The target is a putative restriction endonuclease domain-containing protein from Fimbriimonas ginsengisoli, and the sequence used here may be just one domain of it. The binder is an antibody Fv with a heavy and a light chain.

Target sequence: MAGASRNQLELQSALATEIGAALKGRPCRLLGQDTKVWIDKTNVYFYPDATIACPPNFVDDANGVIDNPTVIFEVLSTGTATFDRSAKFADYRSLSSLRDYVLIDSERRVVEVFSLEDGEWLVRSYESGSMRIPSVNVDVDLDELYRHVVLK

Starting Fv: VH: QVQLPESGPRLVKPSETLSLTCSVSGESISNEAAWWTWIRQHPGKGLEWIGNILPIGVKQYSPSLKTRLTISIDTSKNQFYLRLNSATAADTAVYYCARALEGLDDDDWRFKKVDVWGQGTTVTVSS VL: DIVMTQSPLSLPVTPGEPASISCRSSQSFEEYNRPPRVDWYLQKPGQSPQLLIYLASNRFSGVPDRFSGSGSGTYFTLKISRVEAEDVGVYYCMQNTPSGPTFGQGTKVEIK

Modelled complex:
Amino acid sequence: MAGASRNQLELQSALATEIGAALKGRPCRLLGQDTKVWIDKTNVYFYPDATIACPPNFVDDANGVIDNPTVIFEVLSTGTATFDRSAKFADYRSLSSLRDYVLIDSERRVVEVFSLEDGEWLVRSYESGSMRIPSVNVDVDLDELYRHVVLK
Amino acid sequence: QVQLPESGPRLVKPSETLSLTCSVSGESISNEAAWWTWIRQHPGKGLEWIGNILPIGVKQYSPSLKTRLTISIDTSKNQFYLRLNSATAADTAVYYCARALEGLDDDDWRFKKVDVWGQGTTVTVSS
Amino acid sequence: DIVMTQSPLSLPVTPGEPASISCRSSQSFEEYNRPPRVDWYLQKPGQSPQLLIYLASNRFSGVPDRFSGSGSGTYFTLKISRVEAEDVGVYYCMQNTPSGPTFGQGTKVEIK
Repeated sequence: MAGASRNQLELQSALATEIGAALKGRPCRLLGQDTKVWIDKTNVYFYPDATIACPPNFVDDANGVIDNPTVIFEVLSTGTATFDRSAKFADYRSLSSLRDYVLIDSERRVVEVFSLEDGEWLVRSYESGSMRIPSVNVDVDLDELYRHVVLK
Repeated sequence: QVQLPESGPRLVKPSETLSLTCSVSGESISNEAAWWTWIRQHPGKGLEWIGNILPIGVKQYSPSLKTRLTISIDTSKNQFYLRLNSATAADTAVYYCARALEGLDDDDWRFKKVDVWGQGTTVTVSS
Repeated sequence: DIVMTQSPLSLPVTPGEPASISCRSSQSFEEYNRPPRVDWYLQKPGQSPQLLIYLASNRFSGVPDRFSGSGSGTYFTLKISRVEAEDVGVYYCMQNTPSGPTFGQGTKVEIK
């Protein structure tokens, strides 16, 4: 995690706390930022800031590689980073396990949740209250998520 | 110069599907900063946002219309589409397609300017 | 949904005189050190809406400087310092949060 901003570290820590508590006792597990996700169709590896898999299928135990994310979390450092990652989201969507893709802005209080509903990908944006991650039935309070983030 | 002509049937029978096409010219529809948008204007009333779609096919729908609404995109034809099922007289309106351009500057608060509008097409829902 | 309420709904004007339109939101747009997400549009007779003001106070490209916007919290104002005949039409405020925009009812500006 060398080079991560303060806000990115705080958001990753808050995700681990809030999601970890919500998943207690379930087969779904949150995996942190050193997890590699293999996209078999394009033979590409991605390093999400966090991921949930229900349960994780480690295709390479020694290197921490999974192929079955249900939820991907990405912590963004700029407002334009979302558009730069359009090809990444397209690759993630090729995985049949993916149900939610969550973009968390580290410079603004904005979260976007992209969810698969009835064969369509829909986006919901949150600036307050709780974001909903439907596939794992988890709500995350944005006040808790951003508690230690310093916004400009 | 970007233009957004709307096309489709101007008369729709109740309970049938309202279907419109927006043809994007002067720009590629694959512009990643563009949220391709449908807005309607009811007779004697104000404007109502219907929904939008990104080039990658991700959609955002007005909650009041979501259960009847499908927005889709065909980047190879440079077009995006509106389908509104189970039409009623309340769906009679002028329908606009529009571009909501998201700021490319890091200082913008993920702000979308609805900066290009089509000419509008009147759709009447009547027997 | 955030409700935007415009006043007045009808505004007869004399060319050369100032005009003012207000817009009140059902929710506050107080964001730390960032402008409120309220935009203003003009729909001239027989035309599509056109953007005038974005983020409460920024004039869009090509908009004359007689148009100005201001406001914070729940209360926003569009002002025309000296109305011209070409300024007739229906003016709309719009809240523009990421969850999706909503419009005011419109204010019809017309020559007395």

The site spans a helix bearing Ser86, Phe89 and Arg93, strands bearing Glu112, Phe114 and Glu120 to Arg124, and loops bearing Arg108 and Glu127. In the starting design, CDR-H2 lies against the helix and strands, CDR-H3 reaches Arg108 and Glu112, and the light chain sits near Glu127.

All structures here are models, and every effect on binding is predicted from them rather than measured. Numbering runs sequentially along each chain, not by an antibody scheme. Binder residues are marked heavy or light, and unmarked residues are the target's. Each variant is built on and compared with the parent, the best design so far.

The first variant is heavy G57I/light R34E. In the parent, heavy Gly57 in CDR-H2 only grazes Trp121, and light Arg34 in CDR-L1 lies near the similarly charged Arg108. Computed binding goes down sharply, and the complex cannot be modelled reliably. An isoleucine may be hard to fit into a tight turn that suits glycine, but the two changes cannot be judged separately. Neither is kept.

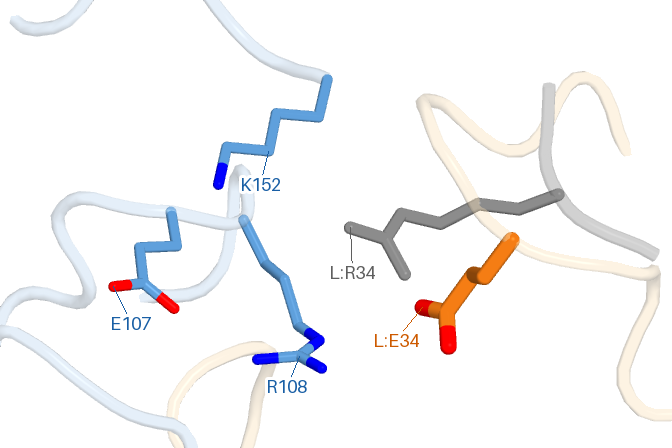
Light R34E, laid onto the parent's pose, is shown near Glu107, Arg108 and Lys152, with the old side chain gray, the new one orange and target residues blue. Each close-up shows one of several predicted models, with close polar atoms joined by dashes; the description keeps to bonds found in a majority of the models.

Heavy K113A trims a CDR-H3 lysine that has no lasting contact with the target. Computed binding stays about level, and the parent stands. The alanine is also out of contact. Elsewhere, light Arg34 settles against Arg108 and hydrogen-bonds to the Glu107 backbone, while heavy Arg110 loses its packing against Arg108. The lysine appears to contribute little.

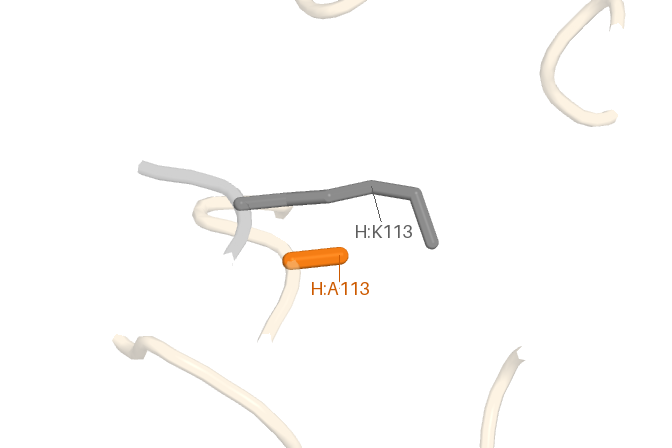
Heavy K113A is shown with no target residue close enough to draw.

Light E31R reverses the charge of a CDR-L1 glutamate that sits near another acid, Glu127. The predicted effect is negative, so the change is dropped. The arginine finds no steady partner, so removing the apparent repulsion yields no salt bridge. Heavy Arg110 again leaves Arg108, but that also happens at no cost with heavy K113A, and the contacts do not explain the decline.

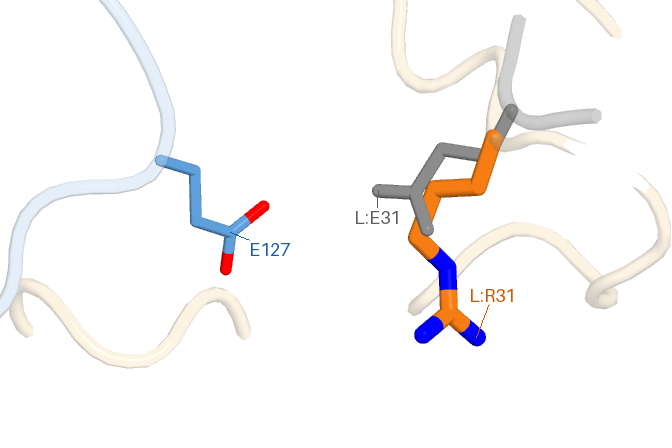
Light E31R is shown beside Glu127.

Heavy K59R alters a CDR-H2 lysine that rests against Glu120 and forms a salt bridge with it, while its backbone hydrogen-bonds to the backbones of Trp121 and Val123. Computed binding goes down, and lysine stays. Arginine preserves the packing and backbone pairing but loses the salt bridge, and heavy Arg110 slips off Arg108. Positive charge alone seems insufficient: the longer side chain probably places its charged group poorly for Glu120.

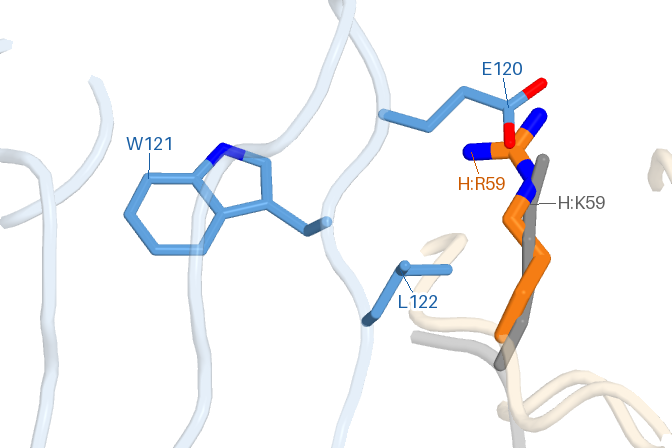
Heavy K59R is shown with Glu120, Trp121 and Leu122.

Heavy K59H puts an imidazole ring in place of the same lysine, the partner of Glu120. The predicted effect is strongly negative, no dependable pose emerges, and the variant is discarded. Histidine is shorter, stiffer and mostly uncharged at neutral pH. Together with the arginine result, this suggests that the position needs both the charge and the particular reach of lysine.

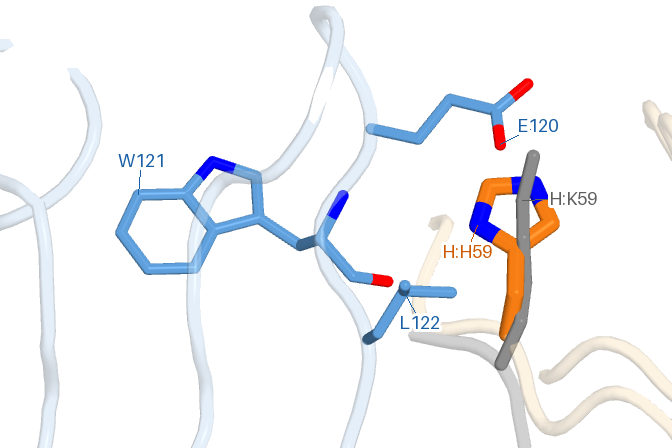
Heavy K59H is shown with Glu120, Trp121 and Leu122.

Heavy L104M exchanges one hydrophobic residue for another at a CDR-H3 position without a consistent target contact. Computed binding goes down, leaving the parent in place. Methionine does not engage the target either, and heavy Arg110 once more loses its packing against Arg108. The contacts offer no clear cause, though the leucine may help shape the loop.

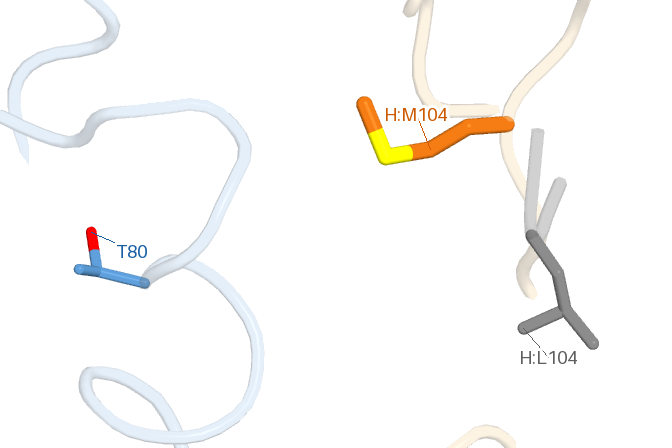
Heavy L104M is shown near Thr80.

Heavy L101N/light R37Y changes both chains. Heavy Leu101 in CDR-H3 makes no stable contact with the target, while light Arg37 in CDR-L1 forms a salt bridge with Glu127. Computed binding goes up, and this variant becomes the parent. Heavy Asn101 remains out of contact, light Tyr37 brushes Arg108 and Val110, and light Pro98 gains packing against Val110. The salt bridge is therefore dispensable in this combination. A neutral ring may suit the surface beside Arg108 better than another positive charge, or the asparagine may act through the shape of CDR-H3; neither change is isolated.

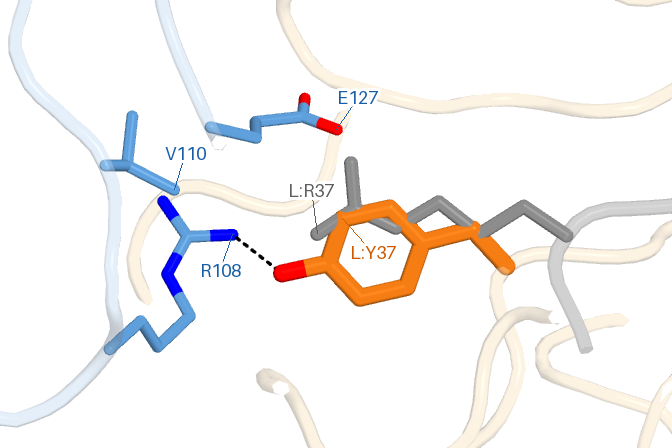
Light R37Y is shown with Arg108, Val110 and Glu127.

Light Y32G/P98R alters two loops. In the current parent, light Tyr32 in CDR-L1 leans on Arg109, and light Pro98 in CDR-L3 contacts Val110 and Glu127 and makes a backbone hydrogen bond to Ser125. Computed binding goes down steeply, and both changes are dropped. Light Gly32 loses contact, while light Arg98 lies against Ser125 and forms a salt bridge with Glu127. The pose shifts, pulling heavy Glu32 off Ser86 and heavy Trp35 and heavy Leu54 off Arg85. Either change could be responsible, but the new ion pair apparently cannot offset the disturbed fit.

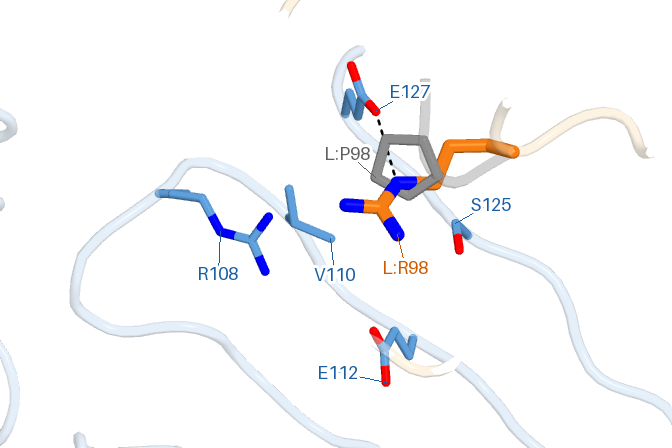
Light P98R is shown with Arg108, Val110, Glu112, Ser125 and Glu127.

Heavy L54F/Y61F places two phenylalanines in CDR-H2. Heavy Leu54 rests against Arg85, and heavy Tyr61 hydrogen-bonds to Glu120 while covering Leu122. The predicted effect is large and negative, with no trustworthy model of the complex, so the parent is retained. Phenylalanine lacks the hydroxyl that heavy Tyr61 offers Glu120, and a ring at heavy position 54 may crowd the helix. The pair does not reveal which matters more.

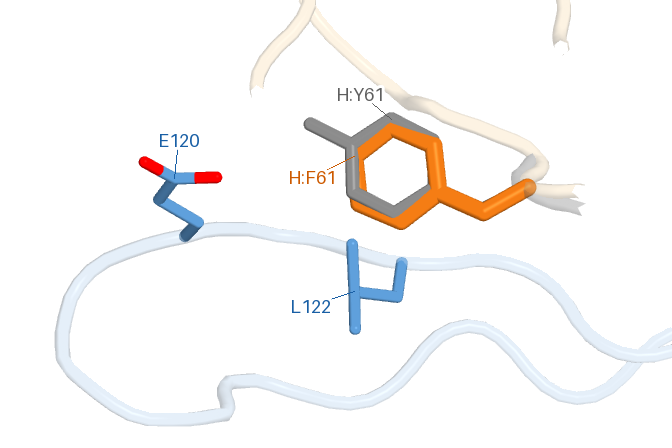
Heavy Y61F is shown with Glu120 and Leu122.

Heavy V58Y enlarges a CDR-H2 valine nestled among Phe89, Phe114, Trp121, Leu122 and Val123. Computed binding goes down by a wide margin, the placement of the Fv becomes uncertain, and valine is kept. This hydrophobic patch between helix and strands probably fits a small branched side chain and has no room for tyrosine. Forcing one in could also disturb the backbone pairing at neighboring heavy Lys59.

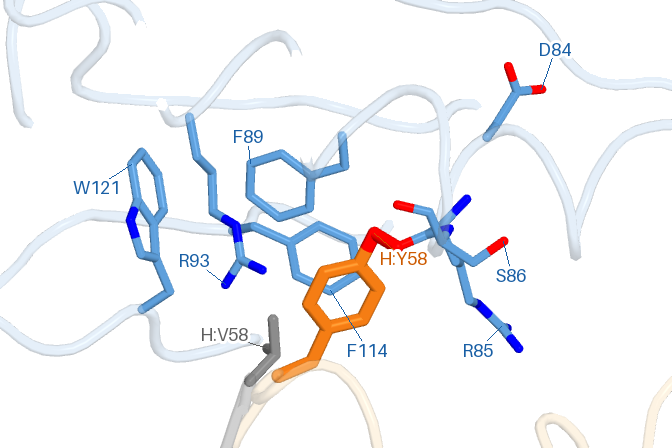
Heavy V58Y is shown among Asp84, Arg85, Ser86, Phe89, Arg93, Phe114 and Trp121.

Light Y37F removes the hydroxyl from the tyrosine that skims Arg108 and Val110. The predicted effect is neutral, and tyrosine carries forward. Phenylalanine holds no steady contact, heavy Trp109 gains packing against Arg108, and heavy Glu32 loses it against Thr82. The hydroxyl seems unimportant, as expected of a residue at the fringe of the interface.

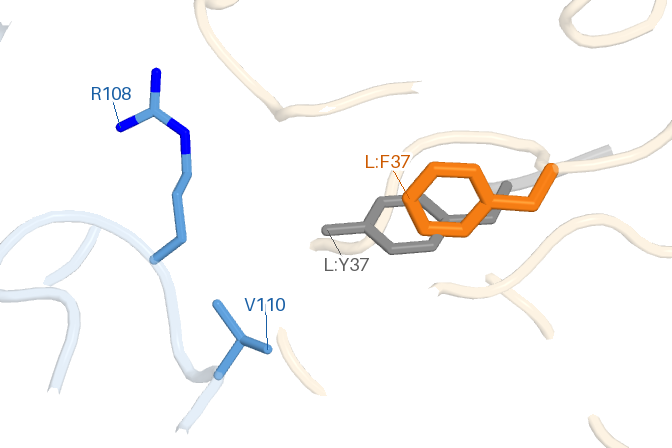
Light Y37F is shown with Arg108 and Val110.

Light S99N lengthens a CDR-L3 serine that only just reaches Ser125. The predicted effect is positive, making this variant the parent. Asparagine lies against Arg124 and Ser125 and hydrogen-bonds to the Ser125 backbone. Heavy Tyr61 also gains packing against Glu120, and heavy Trp109 against Val110 and Glu112. Heavy Trp35 and heavy Leu54 leave Arg85, and heavy Lys66 is no longer close to the like charge of Arg124. The amide likely helps by reaching an exposed strand backbone that serine is too short to engage.

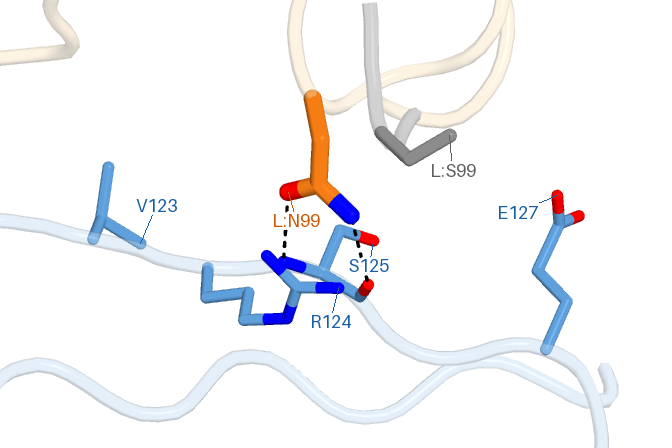
Light S99N is shown with Val123, Arg124, Ser125 and Glu127.

Heavy Y61S shrinks the tyrosine that now lies across Glu120 and Leu122 and hydrogen-bonds to Glu120. Computed binding goes down, and the change is not adopted. Serine loses touch with the target, the salt bridge from heavy Lys66 to Glu117 disappears, and heavy Trp109 leaves Asp105 and Val110. Heavy Asp108 gains a backbone hydrogen bond to Arg108, while heavy Arg110 approaches the like charge of Arg85. A hydroxyl seems useful here only with a ring to carry it to Glu120 and cover Leu122.

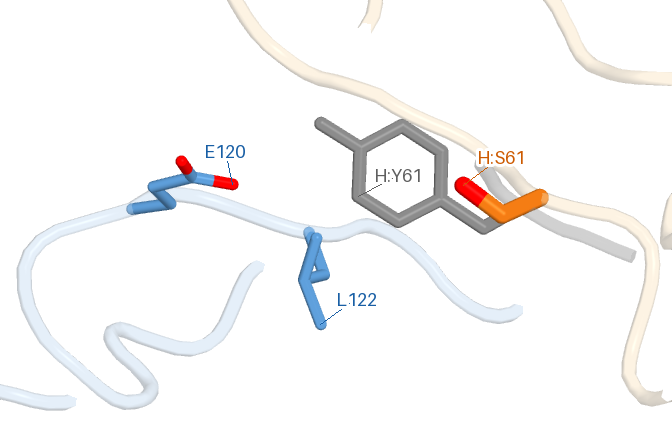
Heavy Y61S is shown with Glu120 and Leu122.

Heavy D108G removes a CDR-H3 aspartate side chain that lies against the target's Arg108 and forms a salt bridge with it. Computed binding goes up, and the variant takes over as parent. Glycine meets Arg108 through a backbone hydrogen bond instead, and heavy Arg110 settles against Arg85 despite their shared charge. Packing is lost between heavy Ile56 and Arg85, heavy Val58 and Leu122, and heavy Trp109 and Asp105. These contacts do not readily account for the gain. Glycine may let the loop adopt a more comfortable shape, or ease repulsion within its run of aspartates.

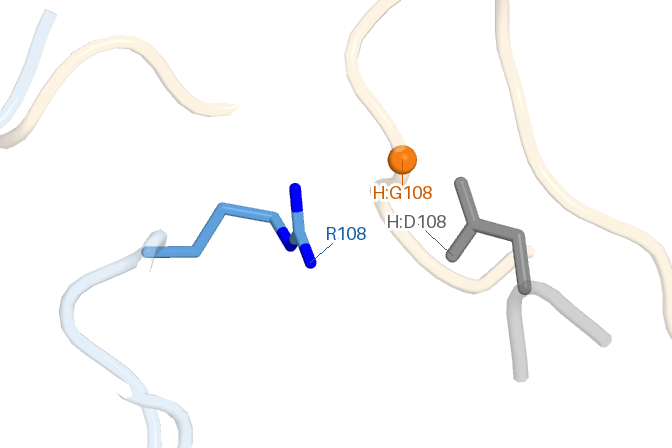
Heavy D108G is shown beside the target's Arg108, with the earlier binder laid onto the variant's pose.

Light Y32Q/P98H revisits two positions. In this parent, light Tyr32 spreads over Arg109, Glu127 and Ser128, and light Pro98 touches Ser125. Computed binding is essentially unchanged, so the parent stays. Glutamine keeps the contact with Arg109 and hydrogen-bonds to its backbone, and histidine still touches Ser125. Heavy Val58 regains Leu122, and heavy Gln60 hydrogen-bonds to the Val123 backbone. Neither the tyrosine ring nor the proline appears essential, although the two changes could be offsetting each other.

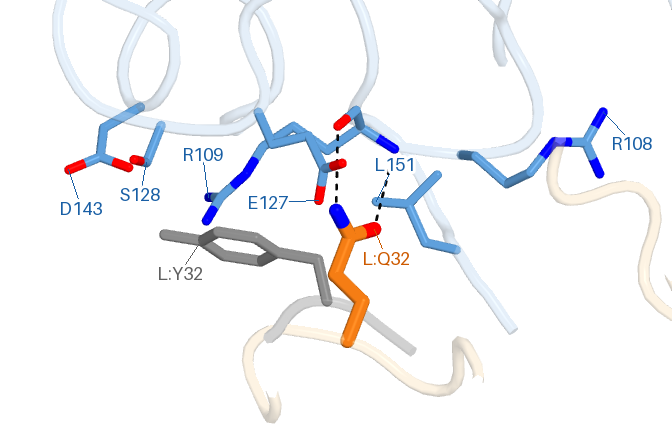
Light Y32Q is shown with Arg108, Arg109, Glu127, Ser128, Asp143 and Leu151.

Light Y32F takes only the hydroxyl from that tyrosine over Arg109, Glu127 and Ser128. There is no appreciable predicted effect, and tyrosine is retained. Phenylalanine covers the same residues, suggesting that the ring supplies these contacts without help from the hydroxyl.

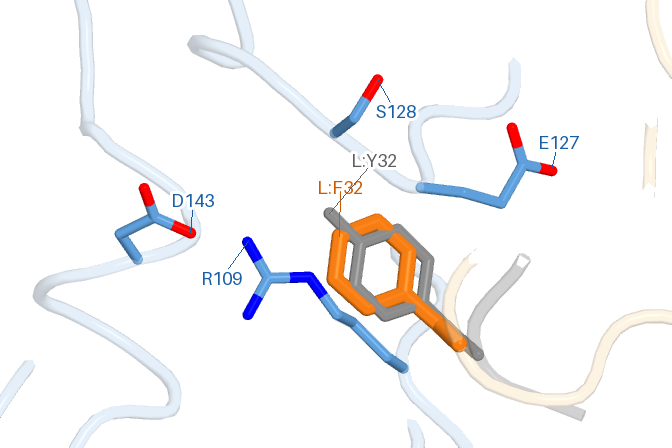
Light Y32F is shown with Arg109, Glu127, Ser128 and Asp143.

The best design overall carries heavy L101N/D108G and light R37Y/S99N. Its computed binding is far above that of the starting Fv, and its interface is modelled with confidence.

Final Fv: VH: QVQLPESGPRLVKPSETLSLTCSVSGESISNEAAWWTWIRQHPGKGLEWIGNILPIGVKQYSPSLKTRLTISIDTSKNQFYLRLNSATAADTAVYYCARANEGLDDDGWRFKKVDVWGQGTTVTVSS VL: DIVMTQSPLSLPVTPGEPASISCRSSQSFEEYNRPPYVDWYLQKPGQSPQLLIYLASNRFSGVPDRFSGSGSGTYFTLKISRVEAEDVGVYYCMQNTPNGPTFGQGTKVEIK

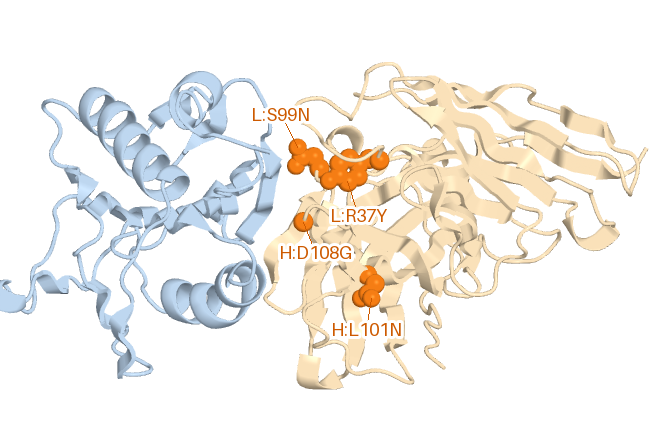
The final complex is shown with the target pale blue, the binder pale orange and the side chains that differ from the start as orange spheres.

The predictions favor a binder anchored by CDR-H2. They call for a small hydrophobic residue at heavy position 58, against Phe89, Phe114, Trp121 and Val123. Heavy position 59 prefers lysine, which pairs with Glu120 while its backbone bonds to the strand, and heavy position 61 prefers tyrosine, which reaches Glu120 and Leu122. Heavy Trp35 on Val123, heavy Ile56 on the helix and heavy Lys66 at Glu117 support this core in the models, but are untested.

Around the core, the predictions favor asparagine at light position 99 for the Ser125 backbone, and glycine at heavy position 108, where CDR-H3 meets Arg108 through its backbone. Heavy Asn101 and light Tyr37 are favored as a pair, with phenylalanine serving about as well as the tyrosine. Light position 32 accepts tyrosine or phenylalanine against Arg109, or glutamine when accompanied by light His98.

The predictions argue against tyrosine at heavy position 58, arginine or histidine at heavy 59, serine at heavy 61 and methionine at heavy 104. They also disfavor the combinations heavy G57I/light R34E, heavy L54F/Y61F and light Y32G/P98R. Charge matching alone is a poor guide around the target's loops: both variants that add an arginine near Glu127 lower computed binding, while two that raise it give up a salt bridge.